A nanobody against a MazG catalytic core domain

The starting design was a 125-residue nanobody that sat across the helices of its target, an NTP pyrophosphohydrolase MazG putative catalytic core domain-containing protein from Actinomycetes. Every structure here was modelled, and every statement about binding is a prediction drawn from the modelled interface, not a measurement.

Target sequence: MRQRPENRPPVWPTLAALVDWLNTANGSGERETSLRLLKLVEEAGEVASAYAGAVGQNPRKGRTHTYKDVADELCDVALTALVALHSFVPDPEGHFAARLAHVSARVGVQASTEETP

Starting nanobody sequence: QVQLQESGGGLVQPGGSLRLSCAASGFTFSDYAMSWVRQAPGEGREWVSYILTDGDTTYYADSVKGRFTIARDNVKNTLYLLMDSLKSDDTAVYYCARLSNNPVDFHFRHLKFVWGQGTQVTVSS

Here is the predicted structure of the unmutated complex.
Amino acid sequence: MRQRPENRPPVWPTLAALVDWLNTANGSGERETSLRLLKLVEEAGEVASAYAGAVGQNPRKGRTHTYKDVADELCDVALTALVALHSFVPDPEGHFAARLAHVSARVGVQASTEETP
Amino acid sequence: QVQLQESGGGLVQPGGSLRLSCAASGFTFSDYAMSWVRQAPGEGREWVSYILTDGDTTYYADSVKGRFTIARDNVKNTLYLLMDSLKSDDTAVYYCARLSNNPVDFHFRHLKFVWGQGTQVTVSS
């Protein structure tokens, strides 16, 4: 049986559209930029809460979360950071790609897939 | 009630052109970025294009760049997709879409899209 996966939403166009929507509703000045950065801290806290809930860290509460909840919160952190990135650079996709290339070069991930001995 | 109504689909030969329209009502159209999304038979949905609220900033899937043009008329509350140089791979139901979240306290876990009912485009020799 041949299935294509559900269409993966296009990350950067979707983030750009979302940022445009947020800017239209909330503005894009320094106060809004600060709130988007504070949102990142909030989302990081939700990862910690989800993990504590997944492992039952509070025995009185038991297991209130799943590892899927942790994964979802981690994705929300990443997406929140990328939304905030739009406030600081004119080309967020290019900036992120350059950053990834820098990291990849440092650890050698860009080595050729074909090598001649 | 938010309503999105697509039209303009049809049967066309490869290399042909079509213009899709999406009439929007029940919301302040000019406040939302708008999208076209398509779904081929037996496939998942594939994003085609975005246009931002300014009407000038546009994004396209690589598969349609240079052939499709998205546009909007914020006075008539209408979204458009001009499709040129159509290929058999463009055969799909085309939907327009917009975001449905509250932007003031935004969370990705609450992100939803509102969709129209779609218009069929068939490219066949």
């Amino acid at each position: 049986m041949r299935q294509r996966p559900e269409n993966r939403p296009p990350v950067w166009p979707t983030l750009a559209a979302l940022v445009d929507w947020l800017n239209t509703a909330n503005g894009s000045g320094e106060r809004e930029t600060s709130l988007r950065l504070l949102k990142l801290v909030e989302e990081a806290g939700e990862v910690a809460s989800a993990y504590a809930g997944a492992v039952g860290q509070n025995p009185r509460k038991g297991r209130t979360h799943t590892y899927k909840d942790v994964a979802d919160e981690l994705c929300d952190v990443a997406l929140t950071a990328l939304v905030a990135l739009h406030s600081f650079v004119p080309d967020p996709e290019g900036h992120f790609a350059a950053r990834l290339a820098h990291v990849s070069a440092r650890v050698g991930v860009q080595a050729s897939t074909e090598e001649t001995p | 009630q938010v309503q999105l109504q697509e039209s303009g689909g049809g049967l066309v030969q490869p290399g042909g052109s079509l213009r899709l329209s999406c009439a929007a009502s029940g919301f302040t159209f000019s406040d939302y970025a708008m999208s076209w999304v398509r779904q081929a038979p037996g496939e998942g949905r594939e994003w085609v294009s975005y246009i931002l609220t300014d009407g000038d900033t546009t994004y396209y899937a690589d598969s349609v760049k240079g052939r499709f043009t998205i546009a909007r008329d914020n006075v008539k509350n209408t979204l458009y997709l001009l499709m040129d140089s159509l290929k058999s791979d463009d055969t799909a139901v085309y939907y327009c879409a917009r975001l449905s979240n509250n932007p003031v306290d935004f969370h990705f876990r609450h992100l939803k899209f509102v969709w129209g009912q779609g218009t069929q485009v068939t490219v066949s020799s």

Residues are numbered sequentially along each chain, not by an antibody scheme. Most of the nanobody's contacts lay along the helical stretch from target Pro13 to Ala25. In CDR1, Asp31, Tyr32 and Ala33 rested on target Thr24, Trp21 and Ala17, respectively. In CDR2, Tyr50, Leu52 and Tyr59 covered the early turns, and Thr53 hydrogen-bonded to target Asp20. CDR3 gathered around target Leu18 and Trp21, then reached further, with Arg109 forming salt bridges to target Glu43, Glu73 and Asp76. From the framework, Trp47 lay against target Pro10 and Pro13. This design was the first reference, and each trial was built on and compared with the reference of the moment.

The first trial put tryptophan in place of Tyr32 and valine in place of Pro103, and the variant's predicted affinity stayed about level with the reference. The larger ring at position 32 leaned on target Trp21, as tyrosine had. Val103 kept the proline's contact with target Ala25 but not with Trp21. Either both mutations were mild or their effects cancelled, and neither was kept.

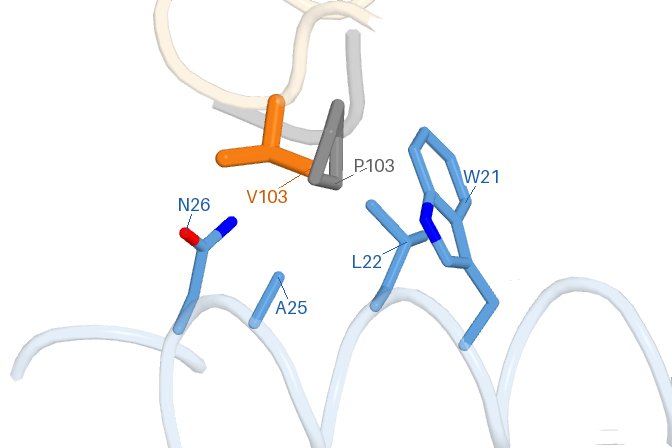
Valine in place of Pro103 beside target Trp21, Leu22, Ala25 and Asn26, with the old side chain gray, the new one orange and the target's residues blue. Here and below, any dashes link polar atoms that lie close in one sampled model; a bond that most other predictions lack is treated as absent in the text.

Isoleucine in place of Leu99, together with glycine in place of Asn101, greatly enhanced predicted affinity. Ile99 sat against target Leu18 and Trp21, as leucine had, while Gly101 gave up most of the asparagine's contact with Trp21. Binder Leu111 settled onto target Leu18 and binder Glu46 gained a hydrogen bond to target Asn7, although Arg109 lost its salt bridge to target Asp76. A reshaped aliphatic side chain or a freer backbone may have let CDR3 seat better, but the trial could not separate the two. This variant became the reference.

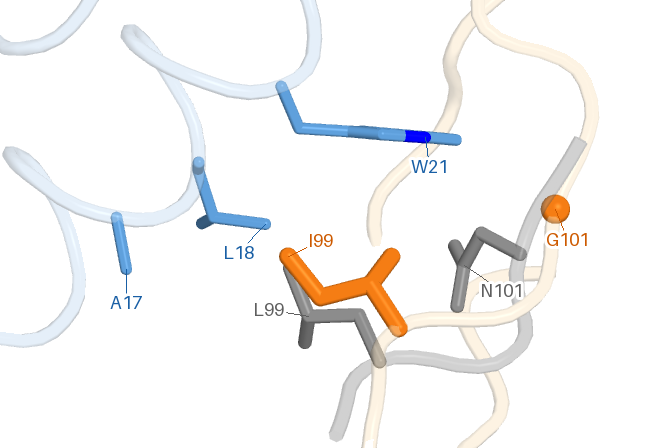
Isoleucine in place of Leu99 and glycine in place of Asn101, with target Ala17, Leu18 and Trp21.

With tryptophan in place of Ala33, the design was predicted to underperform the reference by a wide margin. The alanine's methyl group had sat directly on target Ala17, and the variant could not be placed reliably on the target. An indole was probably too bulky for a position so close to the helix. The mutation was dropped.

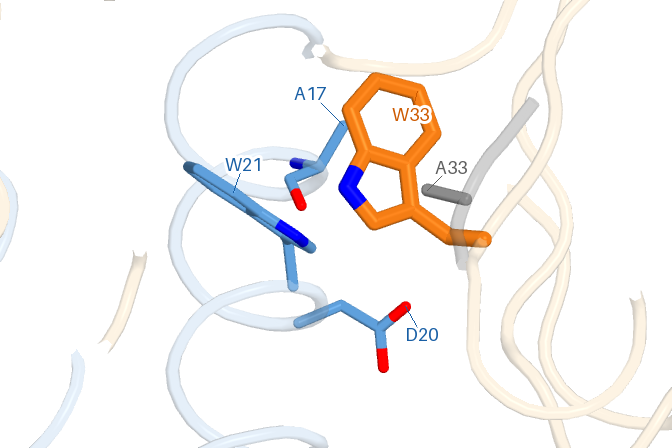
Tryptophan in place of Ala33, with target Ala17, Asp20 and Trp21.

Proline in place of Thr53 came next, with isoleucine in place of Gly101, and modelled engagement of the target waned sharply. Thr53 had held target Asp20 through backbone and side-chain hydrogen bonds, while Gly101 only grazed target Trp21. The variant gave no dependable binding geometry to inspect. Proline lacks both a hydroxyl and a backbone NH, and isoleucine adds bulk and restricts the loop, so either could have done harm. The reference stood.

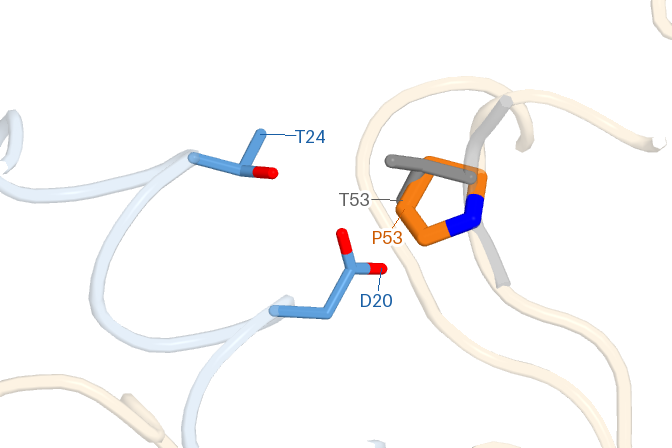
Proline in place of Thr53, laid onto the earlier design's pose, with target Asp20 and Thr24.

Serine in place of both Asp31 and His107 produced predicted binding roughly equivalent to the reference. Ser31 retained only a trace of the aspartate's contact with target Thr24. Ser107 lost the histidine's hydrogen bond to target Lys39 and just brushed target Glu43. Neither original contact seemed to contribute much, and the serines were not carried forward.

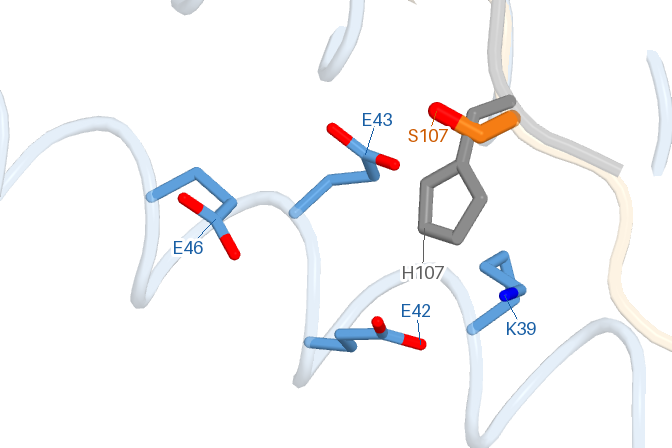
Serine in place of His107, with target Lys39, Glu42, Glu43 and Glu46.

The next variant had threonine in place of Gly101 and aspartate in place of Leu111, and its predicted affinity sank far below the reference. Leu111 had lain against target Leu18 and Trp21, with Gly101 at the edge of that same tryptophan. No trustworthy complex emerged for the variant. Burying a carboxylate on such a greasy surface should be costly, though a branched side chain at 101 may also have disturbed the loop. Both were discarded.

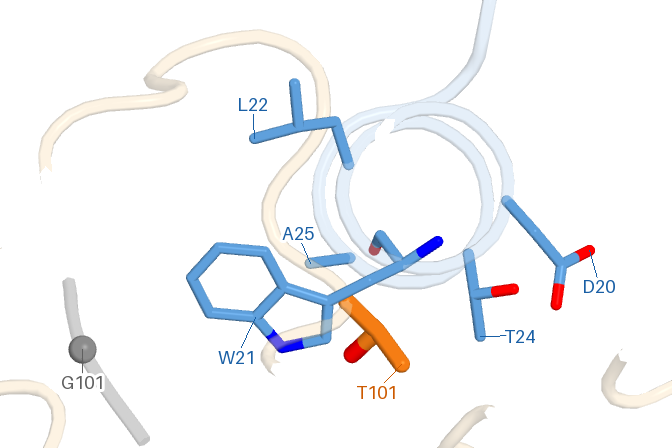
Threonine in place of Gly101, laid onto the earlier design's pose, with target Asp20, Trp21, Leu22, Thr24 and Ala25.

Proline in place of Ala33 enhanced predicted affinity. It kept the contact with target Ala17 and also reached target Trp21, while binder Glu46 lost its hydrogen bond to target Asn7 and Leu111 slipped off target Leu18. Read alongside the tryptophan trial, this suggested a small hollow that could take a compact ring but not a large one. Proline may also have stiffened CDR1. The new reference carried Pro33, Ile99 and Gly101.

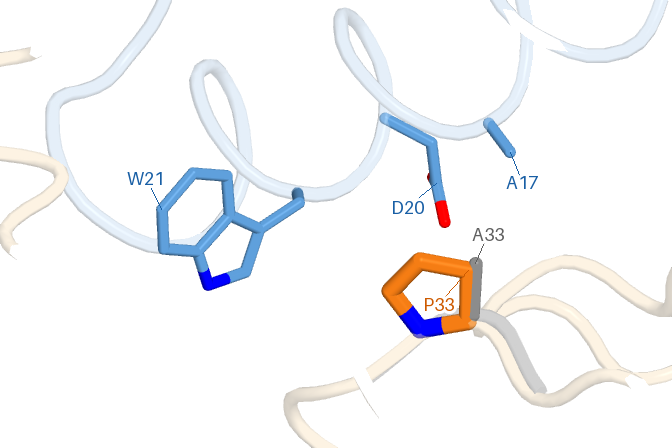
Proline in place of Ala33, with target Ala17, Asp20 and Trp21.

A design with serine in place of His107 and isoleucine in place of Leu111 was predicted to roughly match the reference. By now His107 only skimmed target Lys39, Glu42 and Glu43, and serine kept a faint contact with the last of these. Position 111 traded a light touch on target Trp21 for one on Leu18. Both positions appeared marginal in this complex, and the reference was retained.

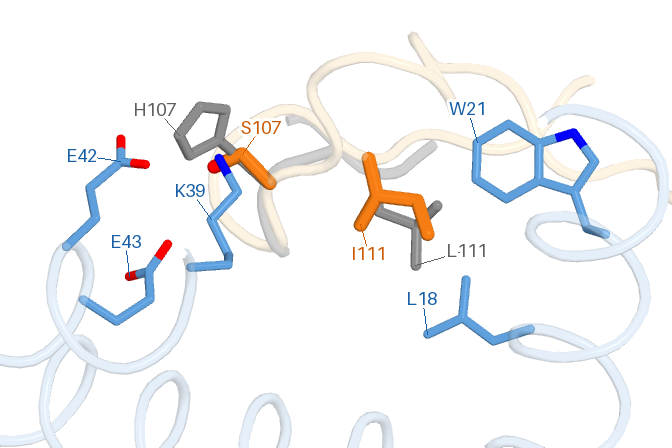
Serine in place of His107 and isoleucine in place of Leu111, with target Leu18, Trp21, Lys39, Glu42 and Glu43.

With asparagine in place of Asp105, modelled engagement persisted essentially unchanged. The aspartate's salt bridge to target Lys39 became a hydrogen bond to the same lysine. A neutral polar partner apparently sufficed, perhaps because nearby target glutamates offset the benefit of a negative charge. Asp105 stayed.

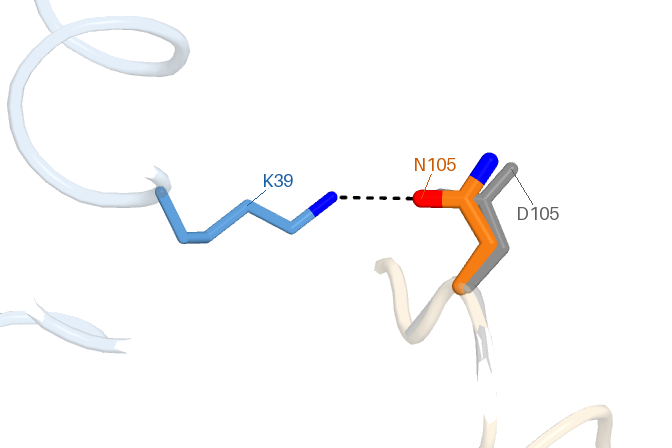
Asparagine in place of Asp105, with target Lys39.

Proline in place of Asp31, combined with isoleucine in place of Gly101, produced looser predicted binding. Pro31 made a backbone hydrogen bond to target Thr24, where aspartate had simply rested. Ile101 pressed on target Trp21 as glycine had not, but binder Ile99 and Phe106 both lost that tryptophan, and Phe106 also left target Leu18. The added side chain may have displaced its neighbours, although a cost from the proline could not be excluded. The pair was set aside.

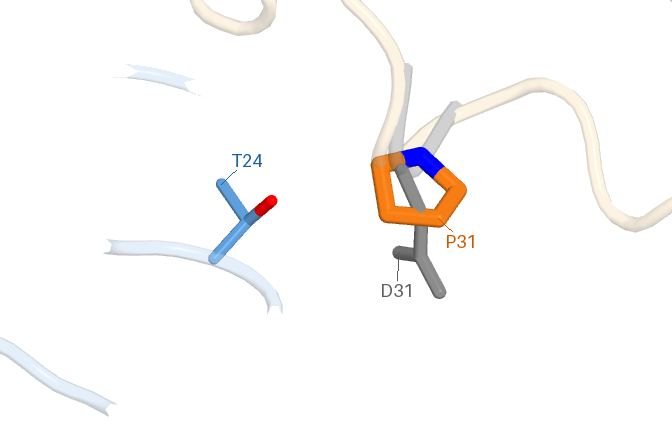
Proline in place of Asp31, with target Thr24.

With aspartate in place of Tyr59, predicted affinity fell below the reference. The tyrosine had covered target Pro13 and Ala16, whereas aspartate scarcely reached Pro13. Binder Tyr50 also shifted onto target Ala16, losing its hydrogen bond to Thr14 and its packing against Thr14 and Ala17. The ring at 59 therefore seemed both to cover a nonpolar patch and to brace its neighbour, and the tyrosine was retained.

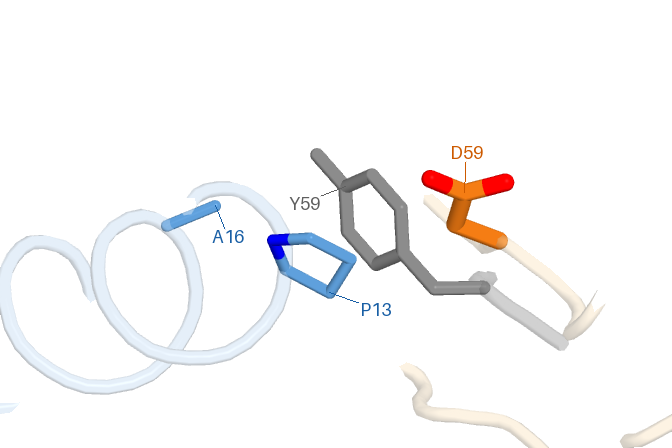
Aspartate in place of Tyr59, with target Pro13 and Ala16.

Serine in place of Asp31 with proline in place of Thr53 greatly reduced predicted affinity. Pro53 still lay against target Asp20, but the threonine's hydrogen bonds were gone. Ser31 made only glancing contact with target Trp21 and Thr24, and Phe106 lost its backbone hydrogen bond to target Lys39. A salt bridge gained between binder Glu43 and target Arg4 evidently did not compensate. Since Ser31 had been tolerated in an earlier pairing, the lost bonds to Asp20 were the likelier cause. Neither mutation was kept.

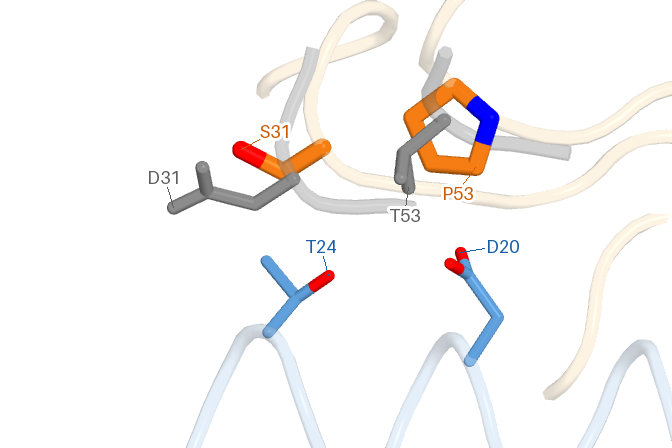
Proline in place of Thr53 and serine in place of Asp31, with target Asp20 and Thr24.

The combination of proline in place of Thr53 and serine in place of His107 was predicted to fall far short of the reference. Proline again touched target Asp20 without hydrogen-bonding to it, while Ser107, like the histidine, stayed at the fringe near target Glu43. Pro53 was never tried alone, but its poor showing with three different partners suggested that this target carboxylate needed donors from the binder. The reference remained.

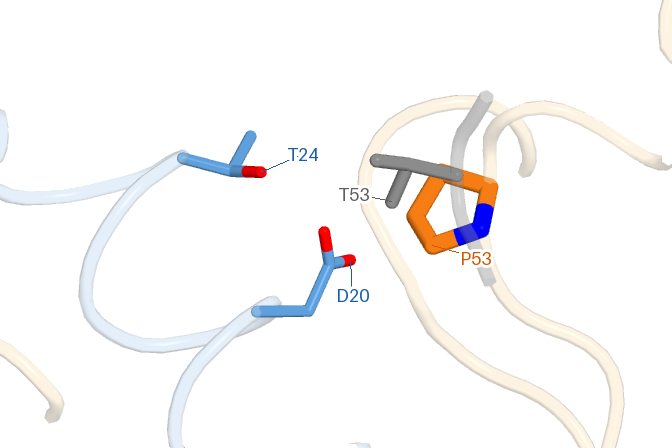
Proline in place of Thr53, with target Asp20 and Thr24.

Methionine in place of Phe106 left modelled engagement much as it was. It kept the contacts with target Trp21 and Leu22, but lost the one with Leu18 and the backbone hydrogen bond to target Lys39. A flexible hydrophobic chain seemed an adequate stand-in for the ring, though the contacts did not explain why those losses cost so little. Phenylalanine was retained.

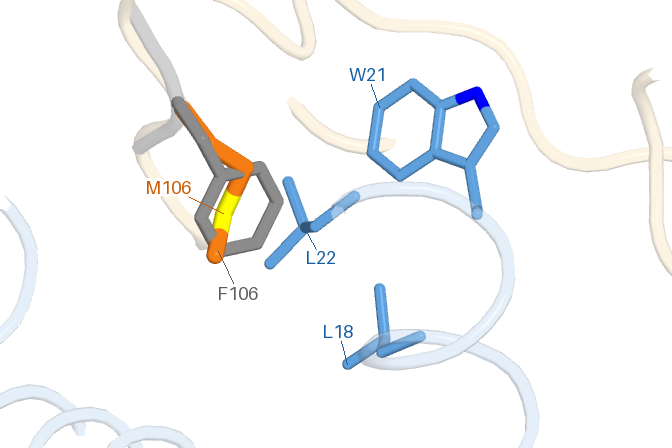
Methionine in place of Phe106, with target Leu18, Trp21 and Leu22.

Glutamine in place of Asp31 gave about equivalent predicted binding. It rested on target Thr24 just as aspartate had, suggesting that this contact depended on neither the charge nor the exact length of the side chain. It was not adopted.

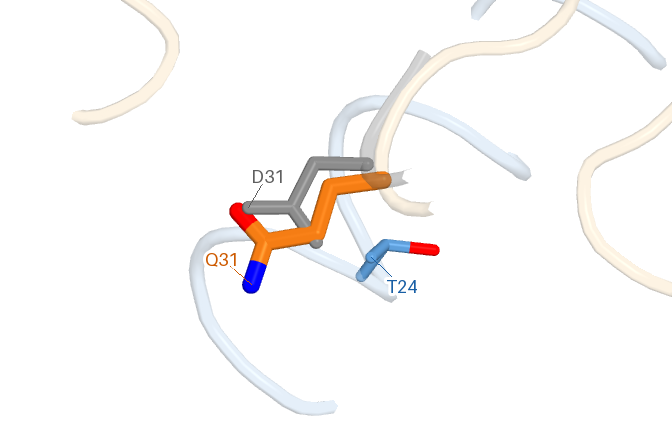
Glutamine in place of Asp31, with target Thr24.

With histidine in place of Pro103, predicted affinity stayed close to the reference. Histidine preserved the proline's packing against target Trp21 and Ala25 and its backbone hydrogen bond to target Asn26, and added a side-chain hydrogen bond to that asparagine. The new bond may have done little more than replace bonds to water. Proline stayed.

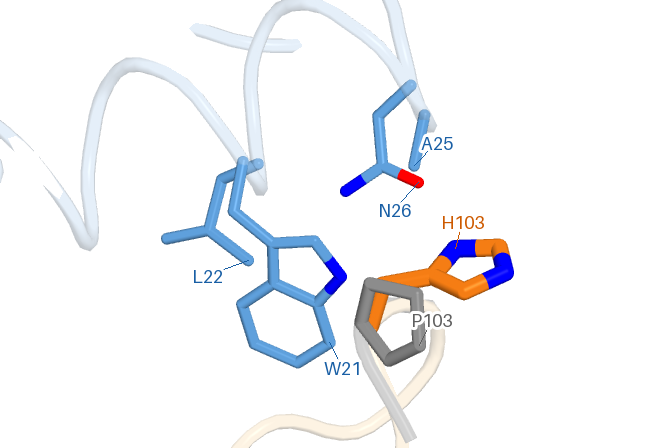
Histidine in place of Pro103, with target Trp21, Leu22, Ala25 and Asn26.

Isoleucine in place of Tyr59, with methionine in place of Pro103, reduced predicted affinity. Ile59 held on to target Pro13 but no longer reached Ala16, whereas Met103 reproduced the proline's contacts with target Trp21, Ala25 and Asn26. Elsewhere, Thr53 gained a hydrogen bond to target Thr24 and Phe106 lost its backbone bond to target Lys39. Reduced coverage at 59 would fit the earlier aspartate result, but neither mutation was isolated. Both were dropped.

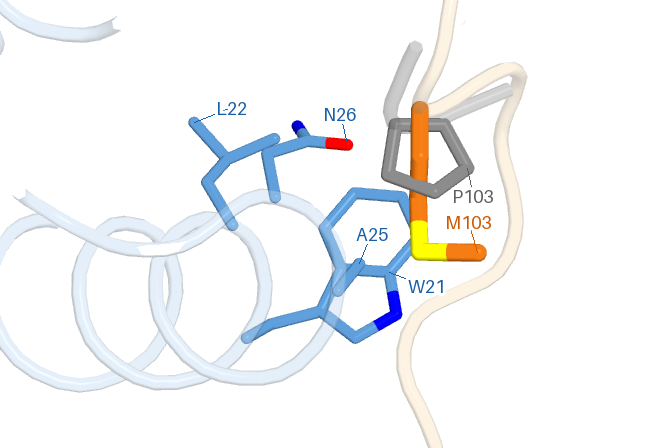
Methionine in place of Pro103, with target Trp21, Leu22, Ala25 and Asn26.

The best design overall carried proline in place of Ala33, isoleucine in place of Leu99 and glycine in place of Asn101. It was predicted to bind far better than the starting nanobody, and its interface was modelled with confidence.

Final nanobody sequence: QVQLQESGGGLVQPGGSLRLSCAASGFTFSDYPMSWVRQAPGEGREWVSYILTDGDTTYYADSVKGRFTIARDNVKNTLYLLMDSLKSDDTAVYYCARISGNPVDFHFRHLKFVWGQGTQVTVSS

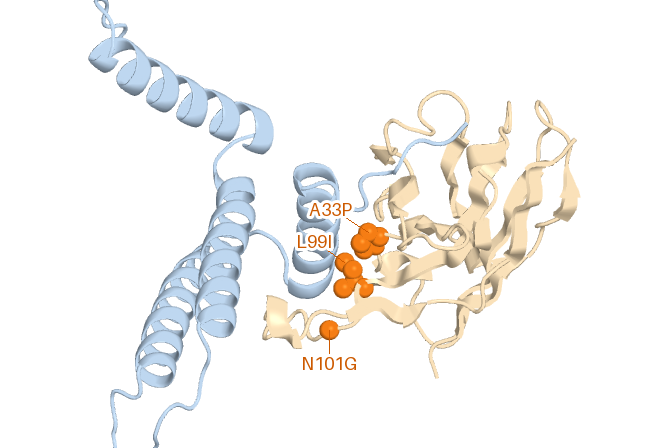
The whole final complex, with the target pale blue, the binder pale orange and the side chains that differ from the start as orange spheres.

The predictions favored a binder that fitted closely around target Ala17, Leu18 and Trp21 without crowding them. That meant a compact residue at binder position 33, with proline best of those tried, and isoleucine at 99 paired with glycine at 101. A hydrophobic residue at 106, either phenylalanine or methionine, covered target Trp21 and Leu22. In CDR2, the models favored Thr53 hydrogen-bonding to target Asp20, and Tyr59 spanning target Pro13 and Ala16 beside binder Tyr50. Binder Trp47, Tyr50, Leu52 and Phe108 supplied further packing, and Arg109 paired with target Glu43 and Glu73, but none of these was mutated, so their importance went untested.

Binder positions 31, 103, 105 and 107 accepted polar replacements with little predicted change. The things to avoid, on these predictions, were a bulky ring at 33 and a short acid at 59 and, less certainly because they came only in pairs, proline at 53, a branched side chain at 101 and a negative charge at 111.